# Designing a minibinder against the Paracoccus heme NO-binding protein

The target was the heme NO-binding protein from Paracoccus.

Target sequence: MYTLVGRSLESFLRSSYGDAFWQDLVQGALPERASRPLLVHTSPQETRRLVFLASRRLGKPVAEIAEDLGAWVVRLEGVRRLLRFSGPNFVEFIRSLEELPGRALLVLPHFPLPELSVVSEGVEDYEIYVSHRPRGWIWAIAGMLRGMADDYGTLALIAVAGNRITLRVVLEEHAAGRPFALSAE

Starting binder sequence: SEDPDVEVYIESIEPLPGGRAVIRVRVEFRDSDRDYDDEEVRVYVPYRRLSPEIIEAAIELVRRHYR

All structures and binding outcomes here were predicted by computer, and none was measured experimentally.

## Mutant 1: arginine 24 to methionine, arginine 42 to lysine, leucine 61 to phenylalanine

With these three replacements, the design was expected to be a weaker binder than its parent, the starting sequence. In the parent, helix residue Leu61 lay against the target's strands at Leu157 to Ala159 and Thr166 to Arg168. From the binder's strands, Arg42 formed a salt bridge with target Glu67, and Arg24 grazed target Glu64. The mutant could not be placed reliably, leaving the cause unclear.

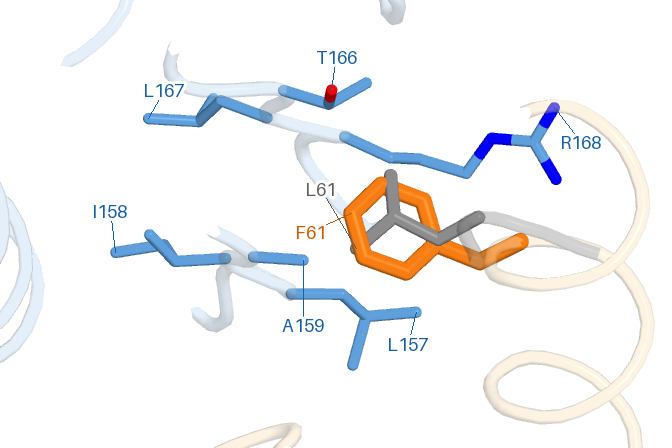
Leucine 61 to phenylalanine, with the old side chain gray, the new one orange, and target residues including Leu157 and Thr166 blue. Throughout, dashed lines are the polar contacts of just the one model drawn; only those that persist from model to model count as bonds in the text.

## Mutant 2: arginine 42 to leucine, leucine 61 to phenylalanine

This pair was expected to give a far weaker binder. Leucine could not keep the salt bridge to target Glu67, while phenylalanine enlarged a closely packed side chain. Their effects could not be separated.

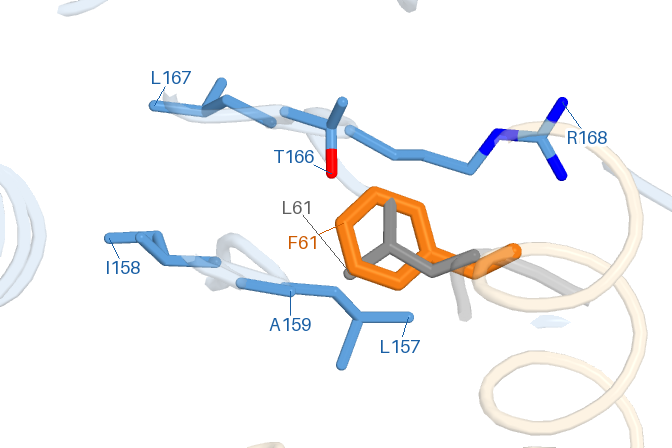
Leucine 61 to phenylalanine beside target Leu157, Ala159 and Arg168.

## Mutant 3: arginine 24 to methionine, arginine 49 to glycine

A much weaker binder was again expected. Binder loop residue Arg49 had rested on target Leu155. Glycine removed that side chain and may have loosened the loop, although no dependable model of the complex emerged.

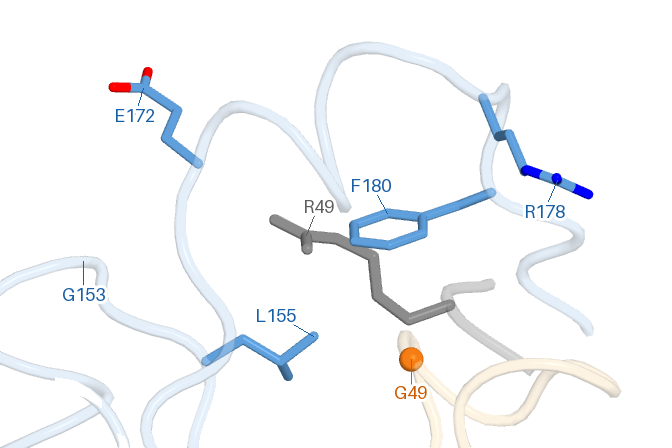
Arginine 49 to glycine near target Gly153 and Leu155.

## Mutant 4: arginine 42 to histidine, tyrosine 44 to alanine, alanine 58 to glycine

Predicted binding fell sharply with these smaller residues. Binder strand residue Tyr44 had leaned on target Glu67 and Arg146, and Ala58 had brushed target Leu157. The new arrangement was uncertain, but losing the ring, losing arginine's charge or putting flexible glycine in a helix could each have hurt.

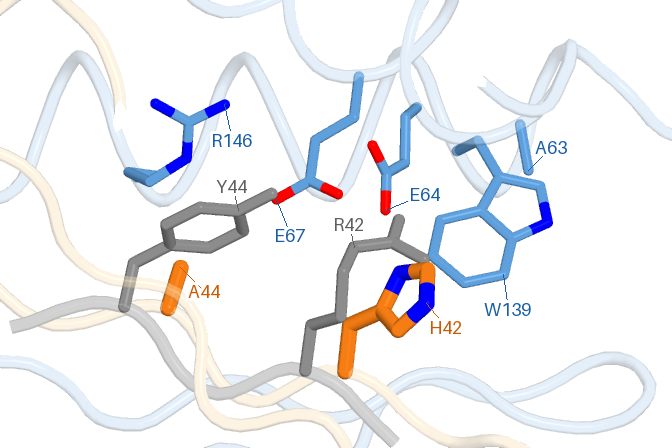
Arginine 42 to histidine and tyrosine 44 to alanine near target Glu64, Glu67 and Arg146.

## Mutant 5: valine 45 to tyrosine, leucine 61 to tyrosine

The double tyrosine mutant was expected to be a far weaker binder. Binder strand residue Val45 had only skimmed target Leu155, whereas Leu61 was closely surrounded. Two large rings with polar tips may have fitted poorly, though their contacts remained unresolved.

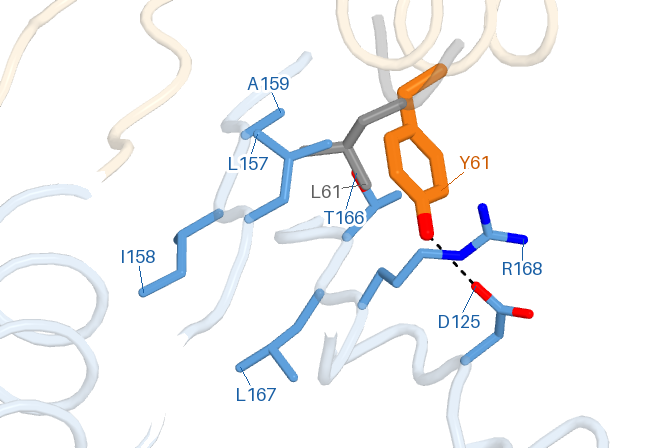
Leucine 61 to tyrosine among target Asp125, Leu157 and Thr166.

## Mutant 6: arginine 42 to histidine, histidine 65 to tyrosine

These replacements were predicted to weaken binding greatly. Near the end of the binder's helix, His65 had hydrogen-bonded to target Thr166 and the backbone of Ala161. Tyrosine probably could not copy that geometry, but position 42 changed too, and the mutant had no trustworthy placement.

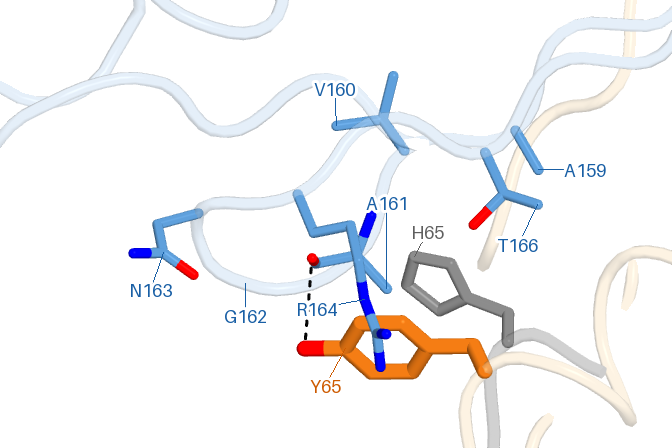
Histidine 65 to tyrosine beside target Ala161, Arg164 and Thr166.

## Mutant 7: valine 43 to asparagine, tyrosine 44 to arginine, alanine 57 to leucine

The expectation was a much weaker binder. Binder Val43 had contacted target Leu157, as had Ala57, faintly. Polar asparagine may have suited that leucine badly, and the new arginine may have repelled target Arg146. The modelled complex was too uncertain to confirm either idea.

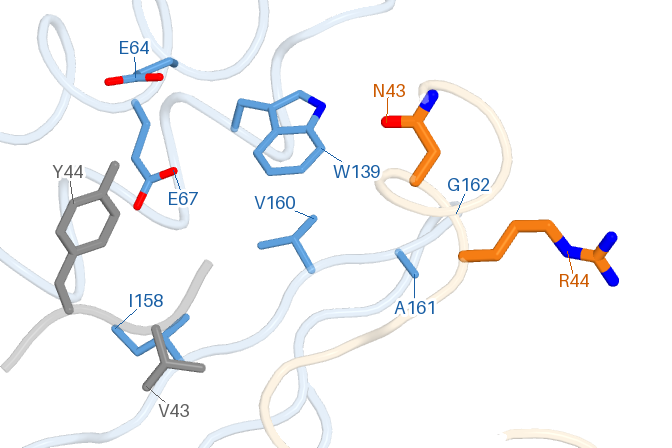
Tyrosine 44 to arginine and valine 43 to asparagine, overlaid on the parent's pose near target Glu64, Glu67 and Ile158.

## Mutant 8: tyrosine 36 to arginine, arginine 49 to aspartate, arginine 64 to glutamate

This mutant was expected to be a weaker binder. On the binder, loop residue Tyr36 had made no lasting contact, but helix residue Arg64 had formed salt bridges with target Asp125 and Glu127. Glutamate plausibly turned attraction into repulsion, although its position could not be established.

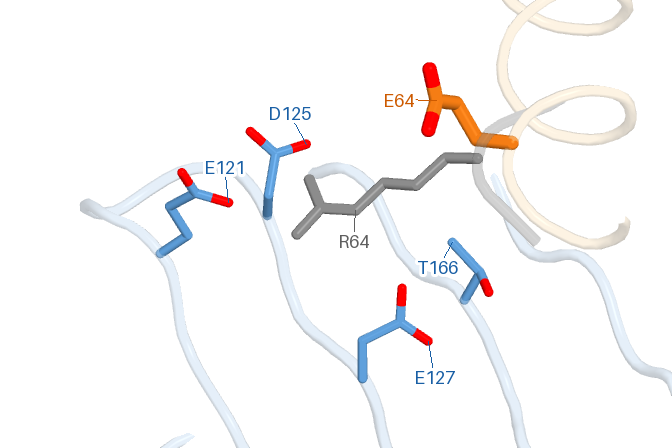
Arginine 64 to glutamate near target Asp125 and Glu127.

## Mutant 9: valine 45 to tyrosine, proline 46 to tryptophan

Adjacent aromatics were expected to make a far weaker binder. Both original strand residues had touched target Leu155, Pro46 more firmly. Crowding was a possible cause, with no reliable structure to check it against.

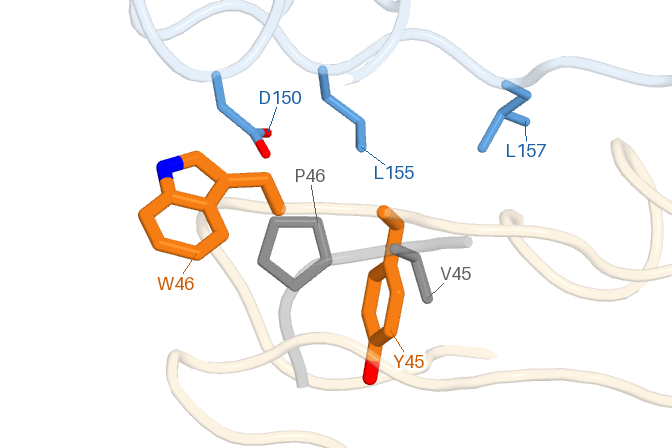
Proline 46 to tryptophan and valine 45 to tyrosine, overlaid on the parent's pose near target Asp150, Leu155 and Leu157.

## Mutant 10: arginine 49 to valine, isoleucine 54 to leucine

A weaker binder was predicted, so the starting design remained the parent. Binder Val49 still met target Leu155, but helix position 54 exchanged target Leu155 and Val170 for Leu157. Binder Arg64 also lost its salt bridge to target Glu127. Either shift could have contributed.

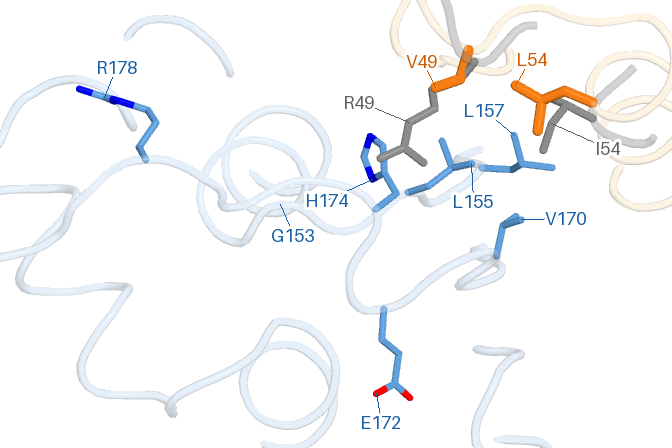
Isoleucine 54 to leucine and arginine 49 to valine near target Leu155, Leu157 and Val170.

## Mutant 11: arginine 24 to asparagine, leucine 61 to tryptophan

Computed binding was much weaker with this pair. Since binder Arg24 had hardly engaged the target, the likelier problem was tryptophan's bulk against the target's strands. No convincing complex was available to show this.

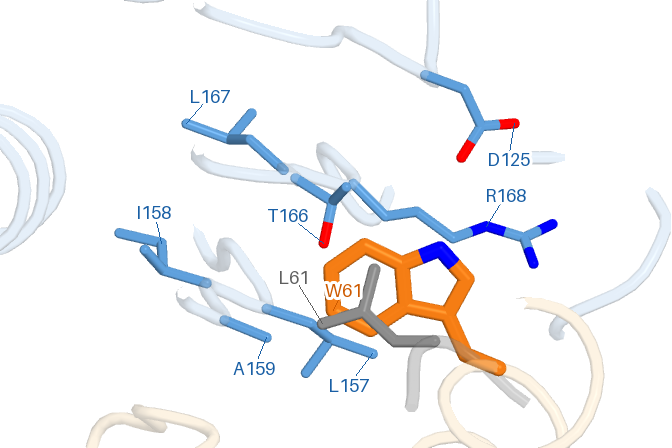
Leucine 61 to tryptophan beside target Leu157, Ala159 and Arg168.

## Mutant 12: alanine 58 to tryptophan, leucine 61 to phenylalanine

This combination was also expected to be a far weaker binder. Both positions faced target Leu157 from successive turns of the binder's helix. The two rings may have competed for space, but where they settled was unclear.

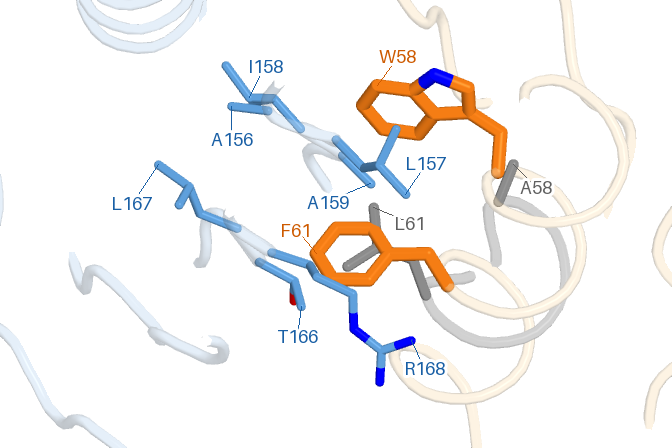
Leucine 61 to phenylalanine and alanine 58 to tryptophan near target Ala156, Leu157 and Ala159.

## Mutant 13: arginine 49 to phenylalanine, leucine 61 to phenylalanine, arginine 64 to tryptophan

The triple aromatic mutant was expected to be a stronger binder and became the parent. Binder Phe49 stayed on target Leu155, and Phe61 kept all of leucine's partners. Trp64 gave up arginine's salt bridges but lay against target Asp125, Thr166 and Arg168.

Elsewhere, binder Glu60 and Arg67 gained salt bridges to target Arg168 and Glu127, respectively. Binder His65 traded packing on target Arg164 for Ala159, while binder Pro46 and Ile54 lost their respective contacts with target Leu155 and Val170. Broader coverage of the target's strands may have helped, but no single replacement could be credited, especially as Phe61 had also appeared in rejected mutants.

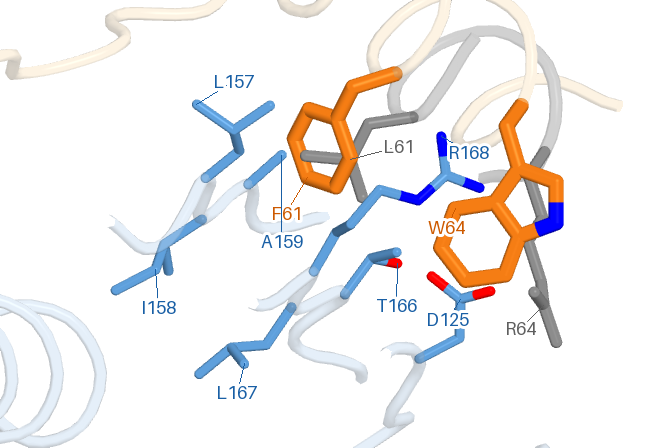
Leucine 61 to phenylalanine and arginine 64 to tryptophan beside target Asp125, Leu157, Thr166 and Arg168.

## Mutant 14: arginine 24 to methionine, phenylalanine 61 to tyrosine

Against the new parent, a far weaker binder was expected. Binder Arg24 had by now formed a salt bridge with target Glu64, which methionine could not sustain. Tyrosine may also have buried a hydroxyl among largely nonpolar neighbours, although the mutant's contacts could not be determined.

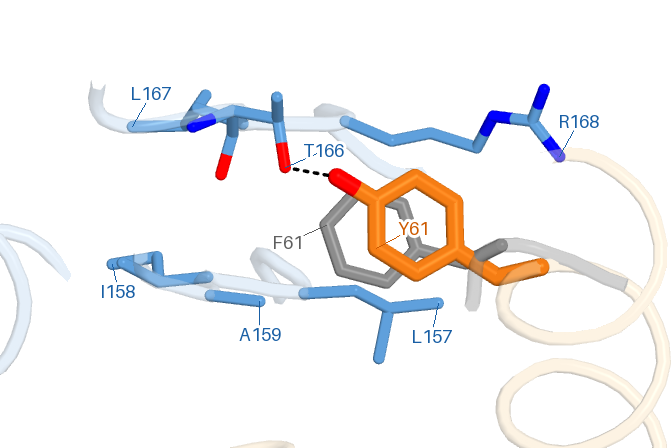
Phenylalanine 61 to tyrosine among target Leu157, Ala159 and Leu167.

## Mutant 15: arginine 42 to proline, histidine 65 to threonine

This mutant was expected to be a far stronger binder, and both replacements were carried forward. Binder Pro42 only grazed target Glu64 and Ile158, abandoning arginine's salt bridges to target Glu64 and Glu67, while neighbouring Val43 gained packing against target Leu157. Binder Thr65 touched less of the target than histidine had, yet retained the hydrogen bond to target Thr166 and the backbone hydrogen bond to target Arg164.

The contacts alone did not explain so large a gain. Perhaps the compact side chains let the binder settle more closely.

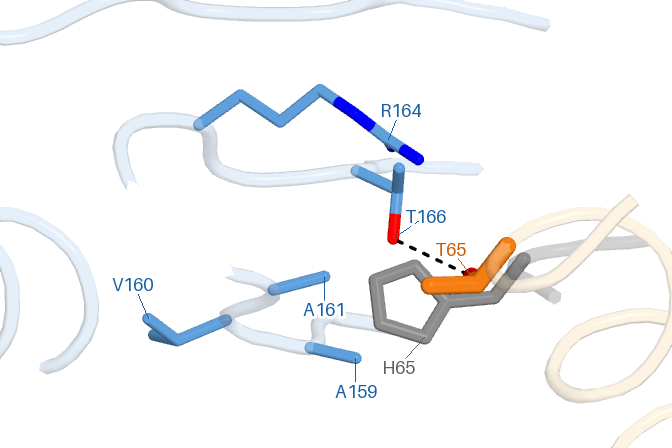
Histidine 65 to threonine near target Ala161, Arg164 and Thr166.

## Mutant 16: alanine 57 to glutamine, glutamate 60 to aspartate, phenylalanine 61 to leucine

Together, these helix replacements were expected to yield a much weaker binder. Leu61 lost the ring's contact with target Arg168, which binder Gln57 and Asp60 reached only lightly. New packing of binder Val41 on target Ala159 and binder Ile54 on target Val170 did not compensate. This suggested, without isolating the effect, that phenylalanine mattered in this parent.

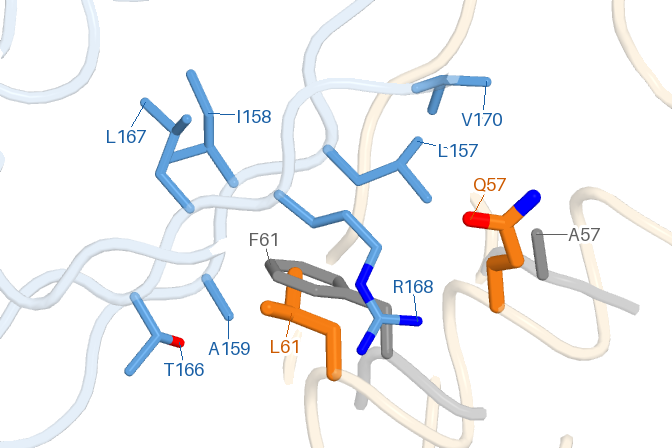
Phenylalanine 61 to leucine and alanine 57 to glutamine near target Leu157, Arg168 and Val170.

## Mutant 17: arginine 30 to glutamate, glutamate 56 to glutamine, alanine 57 to arginine

A comparable binder was expected, and the parent was retained. Binder positions 30 and 56 had no persistent target contact before or after. Binder Arg57 reached target Val170 and binder Phe49 added target Leu171, without an evident net benefit.

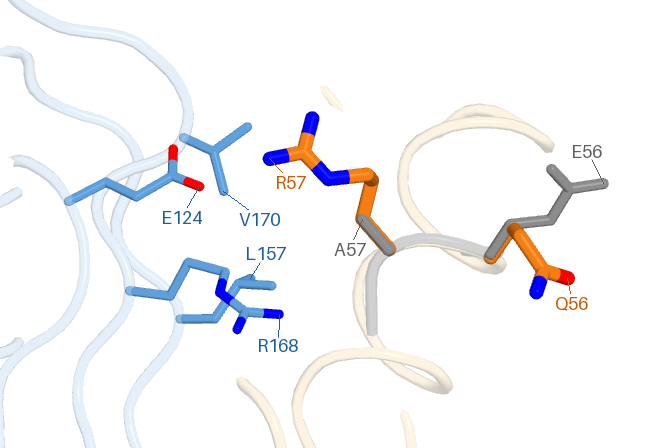
Alanine 57 to arginine and glutamate 56 to glutamine near target Leu157, Arg168 and Val170.

## What this target wanted from a binder

The best design was mutant 15, expected to be a far stronger binder than the start. Its replacements were Pro42, Phe49, Phe61, Trp64 and Thr65.

Final sequence: SEDPDVEVYIESIEPLPGGRAVIRVRVEFRDSDRDYDDEEVPVYVPYRFLSPEIIEAAIEFVRWTYR

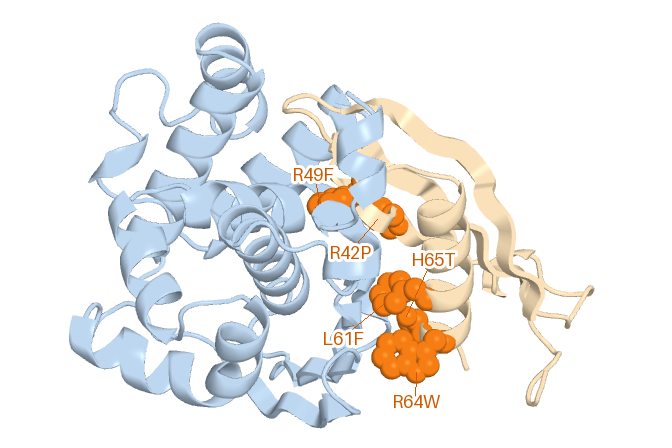
The final complex, with the target pale blue, the binder pale orange, and side chains differing from the start as orange spheres.

The predictions favored nonpolar packing across the target's strands, with phenylalanine at binder position 61, tryptophan at 64 and valine at 43. Binder Phe49 and Ile54 covered target Leu155, and binder Tyr44 rested on target Arg146. The favored design also used a compact hydrogen-bonding threonine at 65, introduced together with proline at 42, and arginines at 24 and 67 to pair with target Glu64 and Glu127.

The predictions disfavored mutants with tyrosine or tryptophan at binder position 61, bulky rings at 45, 46 or 58, acidic residues at 49 and 64, or replacements of Arg24 or Tyr44. Each warning came from combined replacements, and context mattered: Phe61 and the removal of Arg42 appeared in both rejected mutants and the best design.